# Reading a minibinder interface with a YqaJ domain protein, change by change

The target is a YqaJ viral recombinase domain-containing protein from Euteleosteomorpha, and the sequence used here may be just one domain of it. Its binding site is mostly helical and rich in tyrosines, with loops and charged side chains alongside. The binder is an 81-residue miniprotein with three helices.

Target sequence: MKNVNYSRCGLVIHPDVPWLGASPDGLIYDPMECPPFGLVEIKCPNVKNDVDCKYLQMQHGTATLQRRHAYYWQVQGQLLITGLQWCDFVVCAQEDVLVQRLHLDPEVTGVIREKADYYYYYVNIYMQNYLSLKPQH

Starting binder: PPPPPLSEEVREEILEELVEAFREVEEEEGIPLNPDDPVLSSESRMAILAVVLMVEEEYKDSGVSPEDMMELMFEALEEIQ

Here is the predicted structure of the unmutated complex.
Amino acid sequence: MKNVNYSRCGLVIHPDVPWLGASPDGLIYDPMECPPFGLVEIKCPNVKNDVDCKYLQMQHGTATLQRRHAYYWQVQGQLLITGLQWCDFVVCAQEDVLVQRLHLDPEVTGVIREKADYYYYYVNIYMQNYLSLKPQH
Amino acid sequence: PPPPPLSEEVREEILEELVEAFREVEEEEGIPLNPDDPVLSSESRMAILAVVLMVEEEYKDSGVSPEDMMELMFEALEEIQ
Repeated sequence: MKNVNYSRCGLVIHPDVPWLGASPDGLIYDPMECPPFGLVEIKCPNVKNDVDCKYLQMQHGTATLQRRHAYYWQVQGQLLITGLQWCDFVVCAQEDVLVQRLHLDPEVTGVIREKADYYYYYVNIYMQNYLSLKPQH
Repeated sequence: PPPPPLSEEVREEILEELVEAFREVEEEEGIPLNPDDPVLSSESRMAILAVVLMVEEEYKDSGVSPEDMMELMFEALEEIQ
């Protein structure tokens, strides 16, 4: 068989593999930004309106992604790994859509840069052990 | 002498925050961190990592150690099963 089927480059445990799994919509272009390419992340919660979404908070009549939410940290991680500087975070509720442009947050990305390798190692250990210890019916 | 353990009150606060955040991710992503369909995915691992880093940053002044956070992460993941 051809070696192309075994090119495993998507299986490398470096940043591109995890983040590609979390951001299938990819890139967006805005010539007013520097750099002009940014990420897009789309969430489709099962709620009527964006204001009903638990990870958004109202600010000046507009719902915004809370910094105390895992999605904010995921976006910052993707920006750090890709080297890009902004991401359009899109929330598609049943009746409305929010688009919030998030920019790289040096405080959050500083924490990720310092600590991510330690915890990522133990997350991998947990997942391996969890599958081996999973209860039987 | 070694420093005292994390207080039980703070420990419970961190655990509750982790459990709540993990359950929210499962609901929003539709990716069970519990085993009926346990595909180990990079998405699940990264979601767990993001929660742990977010919560640790909130409690950075509490005296919580990386070892404490690791233990609480495991306990929280078992609780959401």

Every structure is a prediction, and every effect on binding is judged from the computed interface, with nothing measured. Each design modifies the running best, initially the starting binder, and is compared with it.

## Design 1: p.Glu24Asp/p.Glu29Leu/p.Leu53Tyr

What happens when two helix 1 glutamates change and helix 2 gains a tyrosine?

Result: The design ranks far worse, with no reliable pose. Originally, Glu24 hydrogen-bonds to target His69, Glu29 pairs with target Lys43 and Tyr71, and Leu53 nestles among target Trp73, Ile112, Lys115, Ala116 and Tyr119. Lost polar contacts or crowding could each be responsible.

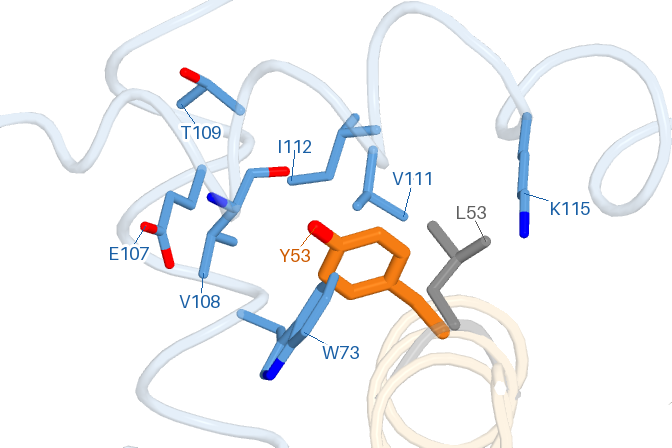
The p.Leu53Tyr change overlaid on the earlier pose near target Trp73, Ile112 and Lys115, with the old side chain gray, the new one orange and target residues blue. Each close-up shows one of several predicted models, with close polar atoms joined by dashes; the text follows the consensus of the predictions, so the two can differ.

## Design 2: p.Pro66Asp

How does an acid fare in place of this helix 3 proline?

Result: Predicted affinity rises. Asp66 keeps the proline's packing against target Tyr118 and adds a salt bridge to target Lys115, the likely source of the gain. This becomes the running best.

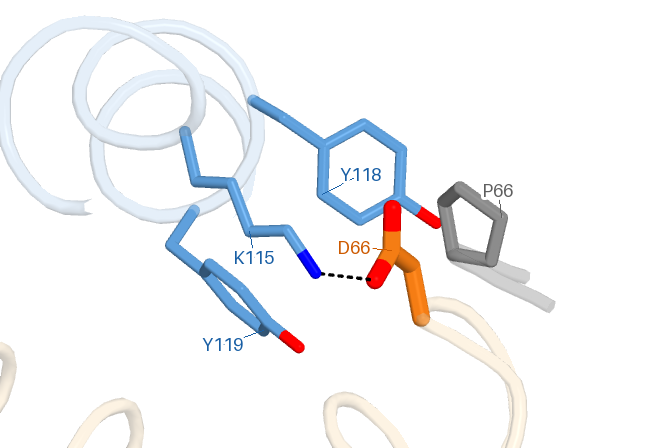
The p.Pro66Asp change beside target Lys115, Tyr118 and Tyr119.

## Design 3: p.Glu28Leu/p.Glu56Trp/p.Glu67Lys

What comes of replacing a glutamate in each helix?

Result: The design ranks better, and all three changes carry forward. Leu28 packs against target Tyr55 and Tyr71, which Glu28 only grazes in the preceding model. Trp56 trades a salt bridge to target Lys115 and a hydrogen bond to target Tyr119 for packing on target Val111 and Lys115, while binder Asp66 picks up a hydrogen bond to Tyr119. Position 67 just brushes target Tyr118 either way. Added nonpolar contact may explain the gain, but no change is tested alone.

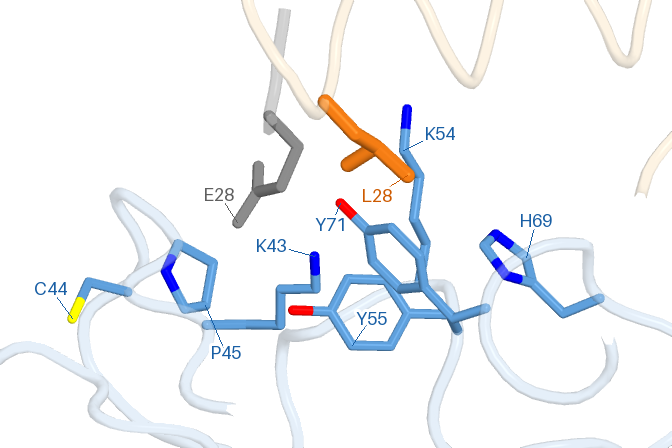
The p.Glu28Leu change near target Tyr55, His69 and Tyr71.

## Design 4: p.Met73Ala

What does trimming a helix 3 methionine to alanine do?

Result: Predicted affinity falls sharply, and the binder cannot be placed with confidence. Binder Met73 rests on target Val123, which alanine's lone methyl probably cannot reach. The methionine may also support the binder's own fold.

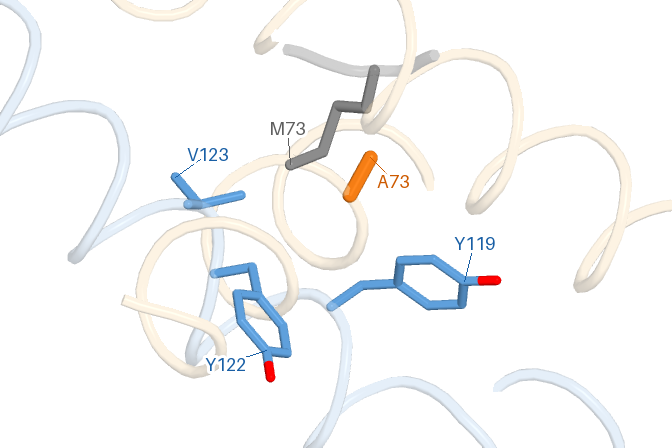
The p.Met73Ala change overlaid on the earlier pose, with target Tyr119, Tyr122 and Val123.

## Design 5: p.Glu24Lys/p.Leu40Phe/p.Ile48Tyr

How does the interface take a charge reversal in helix 1 and two aromatics in helix 2?

Result: It ranks far worse. Lys24 loses the hydrogen bond to target His69, and Phe40 loses leucine's packing on target Met127. Tyr48, like the isoleucine, only skims target Val123. Some packing shifts elsewhere, but the larger rings find no firm partner.

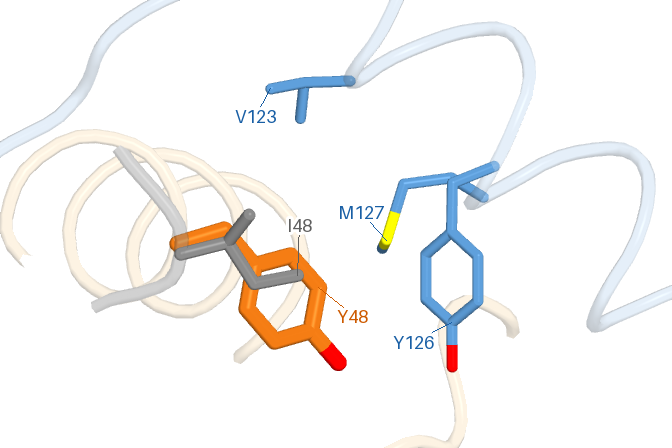
The p.Ile48Tyr change near target Val123, Tyr126 and Met127.

## Design 6: p.Glu57Lys

What if this helix 2 residue switches from negative to positive?

Result: Predicted affinity is essentially unchanged, so Glu57 stays. The glutamate forms a salt bridge with target Arg67 but lies near the like-charged target Glu107. Lysine pairs with Glu107 instead, and both pack on target Trp73. One salt bridge seems simply to replace another.

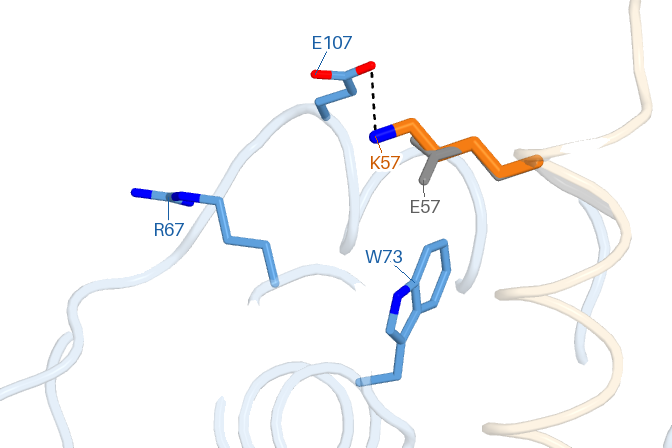
The p.Glu57Lys change with target Arg67, Trp73 and Glu107.

## Design 7: p.Pro35Val/p.Met46Ile/p.Ala50Ser

What follows from a loop valine plus isoleucine and serine in helix 2?

Result: The design ranks far worse, and its pose shifts. Val35 loses proline's packing on target Met127 and Tyr130, Ser50 loses alanine's on target Ala70, Trp73 and Gln74, and position 46 remains only lightly engaged. Binder Glu29 also parts from target Lys43 and Tyr71. With the whole binder moving, no single cause stands out.

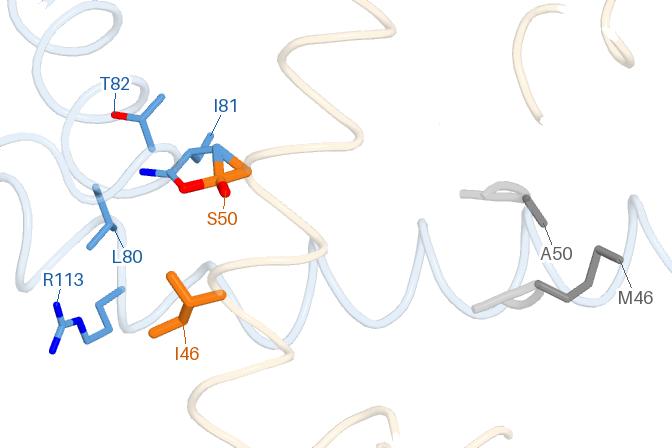
The p.Met46Ile/p.Ala50Ser changes, with the old binder overlaid on the new pose, near target Leu80, Ile81, Thr82 and Arg113.

## Design 8: p.Leu53Thr

How does a smaller, more polar residue do in the middle of helix 2?

Result: The ranking holds roughly level, and Leu53 is kept. Threonine still packs on target Trp73, Ile112 and Lys115, exchanging Tyr119 for Val111. Retaining most of these neighbors may be enough.

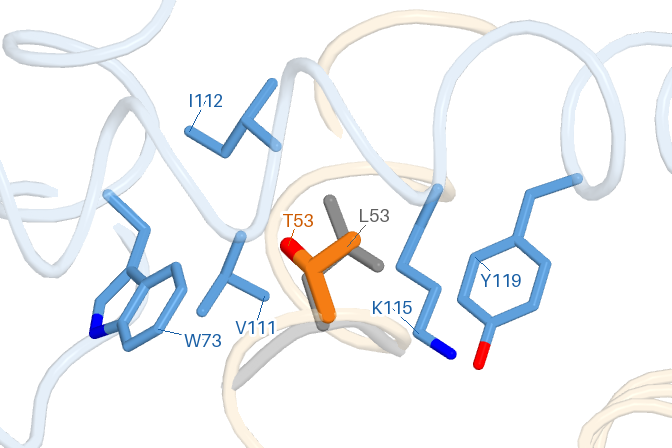
The p.Leu53Thr change among target Trp73, Val111, Ile112, Lys115 and Tyr119.

## Design 9: p.Glu17Asp/p.Glu24Gln/p.Leu28Ile

What is the effect of three conservative changes along helix 1?

Result: Predicted affinity falls. Gln24 merely brushes target His69, where glutamate makes a hydrogen bond, and Ile28 loses leucine's contact with target Tyr55 and Tyr71. Position 17 has no stable partner before or after. Either loss could matter: similar side chains still differ in charge or branching.

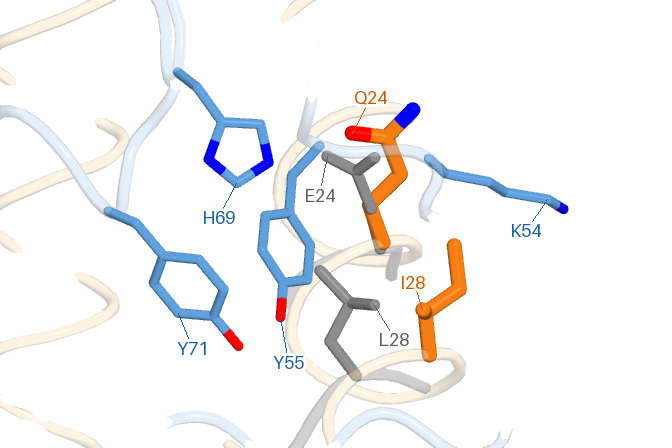
The p.Glu24Gln/p.Leu28Ile changes near target Lys54, Tyr55, His69 and Tyr71.

## Design 10: p.Asn34Met/p.Met46Ser/p.Leu49Val

What happens with a methionine in the loop and two smaller residues in helix 2?

Result: The design ranks far worse and yields no dependable pose. In the running best, Asn34 hydrogen-bonds to target Tyr130, Met46 lightly touches the target, and Leu49 packs on target Trp19 and Tyr119. Removing a polar group and thinning the packing could both contribute.

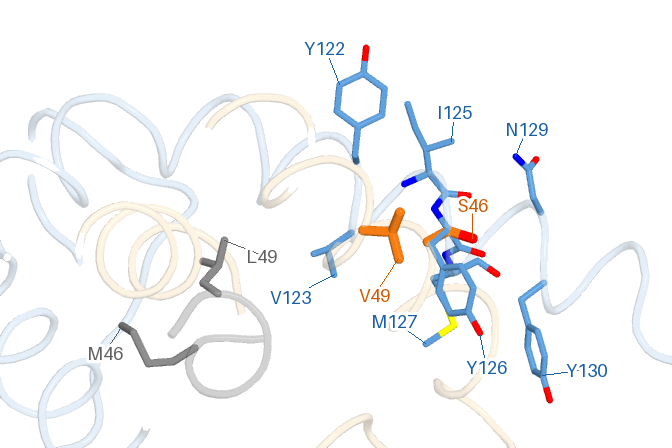
The p.Met46Ser/p.Leu49Val changes overlaid on the earlier pose, with target Tyr122, Val123, Tyr126 and Met127.

## Design 11: p.Glu17Ile/p.Val52Ala/p.Leu53Arg

How does isoleucine in helix 1 combine with alanine and arginine in helix 2?

Result: Predicted affinity drops steeply, leaving no trustworthy pose. Glu17 has no stable contact to lose, but Val52 packs on target Tyr119, and Leu53 sits against target Trp73, Ile112, Lys115 and Tyr119. Alanine offers less surface, and arginine would bring bulk and positive charge beside a lysine. Either is a plausible cause.

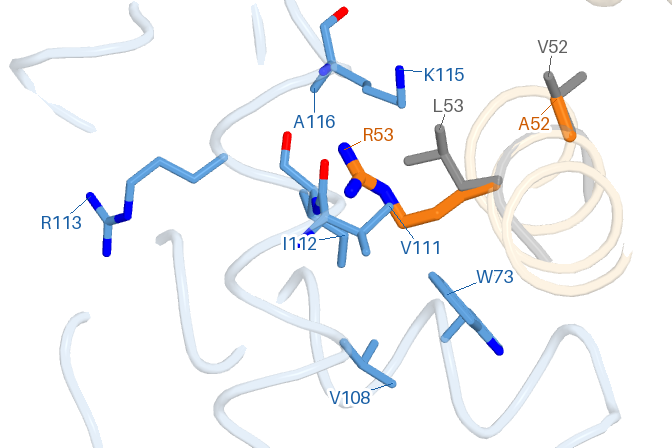
The p.Val52Ala/p.Leu53Arg changes overlaid on the earlier pose near target Trp73, Ile112, Lys115 and Ala116.

## Design 12: p.Glu57Asn

What does a neutral amide do at this helix 2 position?

Result: The design ranks better and becomes the running best. Asn57 keeps the packing on target Trp73, giving up both the salt bridge to target Arg67 and the like-charge encounter with target Glu107. Farther away, binder Asn34 gains packing on target Tyr126 and Tyr130, and binder Arg45 hydrogen-bonds to target Asn124. Since lysine brings no gain, a neutral residue may suit a spot flanked by opposite charges.

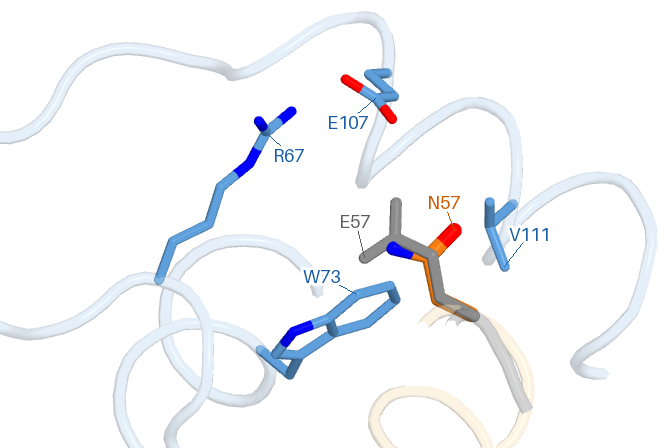
The p.Glu57Asn change with target Arg67, Trp73, Glu107 and Val111.

## Design 13: p.Glu58Lys

How does a charge reversal fare one residue along?

Result: Predicted affinity falls. Glu58 makes only slight contact with target Arg68, but lysine puts a positive charge near that arginine, probably causing repulsion. Binder Met46 also loses its packing on target Tyr120.

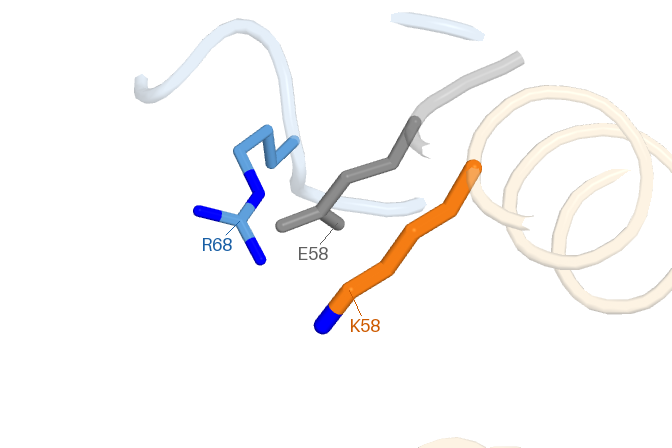
The p.Glu58Lys change beside target Arg68.

## Design 14: p.Leu49Phe

What changes when an aromatic ring replaces this helix 2 leucine?

Result: The design ranks about the same, so Leu49 remains. Phe49 keeps the contacts with target Ala116, Tyr119 and Tyr120 and also reaches Ile112, while binder Leu53 loses touch with Ala116. The ring appears to fit, redistributing packing without improving it.

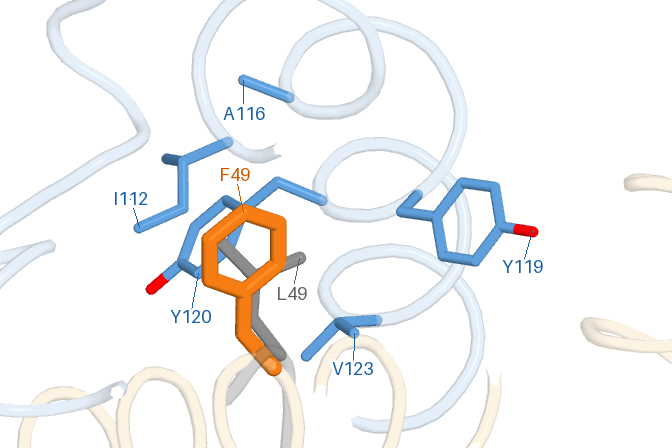
The p.Leu49Phe change among target Ile112, Ala116, Tyr119 and Tyr120.

## Design 15: p.Val52Leu

What does one extra carbon do at this helix 2 position?

Result: Predicted affinity rises, giving a new running best. Both residues pack on target Tyr119, so the direct contact alone does not explain the gain. Binder Trp56 now meets that tyrosine too, and binder Pro38 and Met46 reach target Leu131 and Pro18, respectively. Leucine's longer reach and greater preference for helices may help.

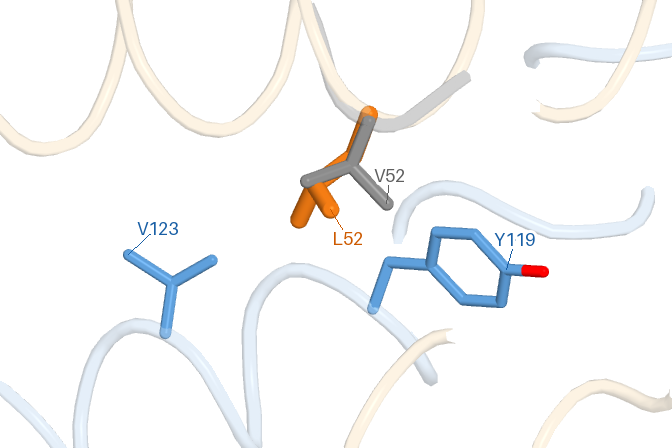
The p.Val52Leu change beside target Tyr119 and Val123.

## Design 16: p.Met46Gln

How does a polar side chain of similar length compare with this helix 2 methionine?

Result: It ranks worse. Met46 by now packs against target Pro18, Trp19, Ala22 and Tyr120. Glutamine instead touches target Gly21 and hydrogen-bonds to the Ala22 backbone, which apparently cannot make up for the lost nonpolar packing.

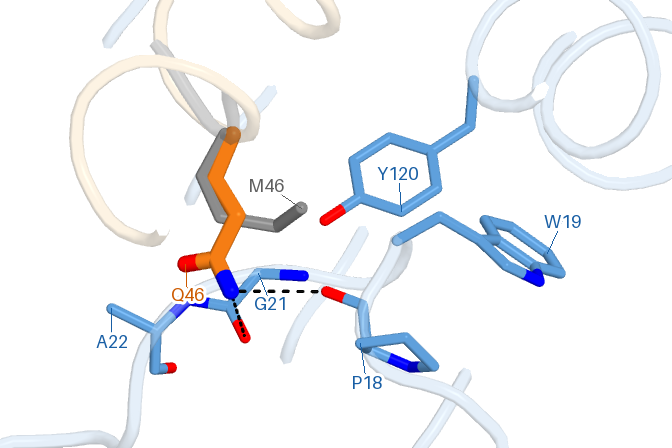
The p.Met46Gln change with target Pro18, Trp19, Gly21, Ala22 and Tyr120.

## Design 17: p.Glu24Ser

What happens when this helix 1 glutamate alone becomes serine?

Result: Predicted affinity falls a long way. Serine scarcely reaches target His69, the hydrogen bond disappears, and distant packing on target Pro18, Met127 and Tyr130 is lost too. Together with the designs containing aspartate, lysine or glutamine here, this suggests that both glutamate's length and its charge matter.

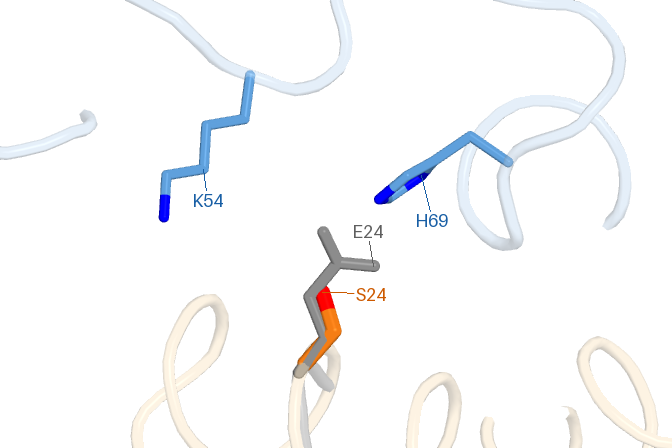
The p.Glu24Ser change near target Lys54 and His69.

## The final design

Design 15 is the best overall, ranking far better than the start with a confidently predicted interface. It carries p.Glu28Leu/p.Val52Leu/p.Glu56Trp/p.Glu57Asn/p.Pro66Asp/p.Glu67Lys.

Final binder: PPPPPLSEEVREEILEELVEAFREVEELEGIPLNPDDPVLSSESRMAILAVLLMVWNEYKDSGVSDKDMMELMFEALEEIQ

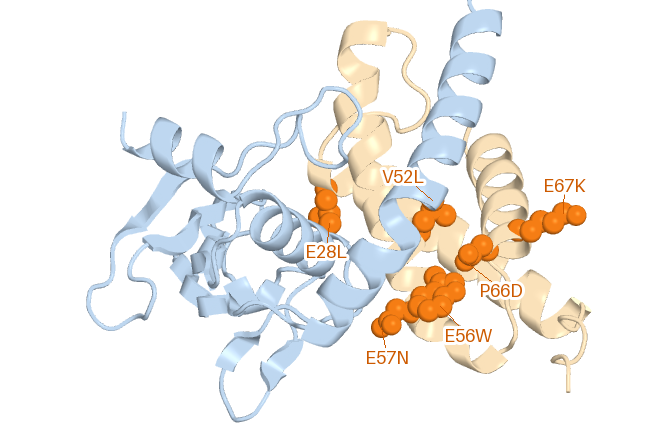
The final complex, with the target pale blue, the binder pale orange and side chains that differ from the start as orange spheres.

## What this target wants

The predictions favor a nonpolar face on binder helices 2 and 3. Leu49, Leu52, Leu53 and Trp56 surround target Tyr119, Met73 covers target Tyr122 and Val123, and Met46 fills the patch by target Trp19. Leucine beats valine at binder position 52, while 49 tolerates phenylalanine and 53 tolerates threonine. Leu28 adds packing on target Tyr55 and Tyr71, though its benefit, like that of Trp56, is never isolated.

Around that face, the models favor well-placed polar residues: binder Glu24 for target His69, Asp66 for target Lys115, and neutral Asn57 against target Trp73. Binder Glu29 also keeps its pairing with target Lys43 and Tyr71.

The predictions argue against shortening binder Glu24 or Met73, making position 46 polar, or placing a positive charge at 58 beside target Arg68. Tyrosine or arginine at binder position 53 is also suspect, although each appears only alongside other changes.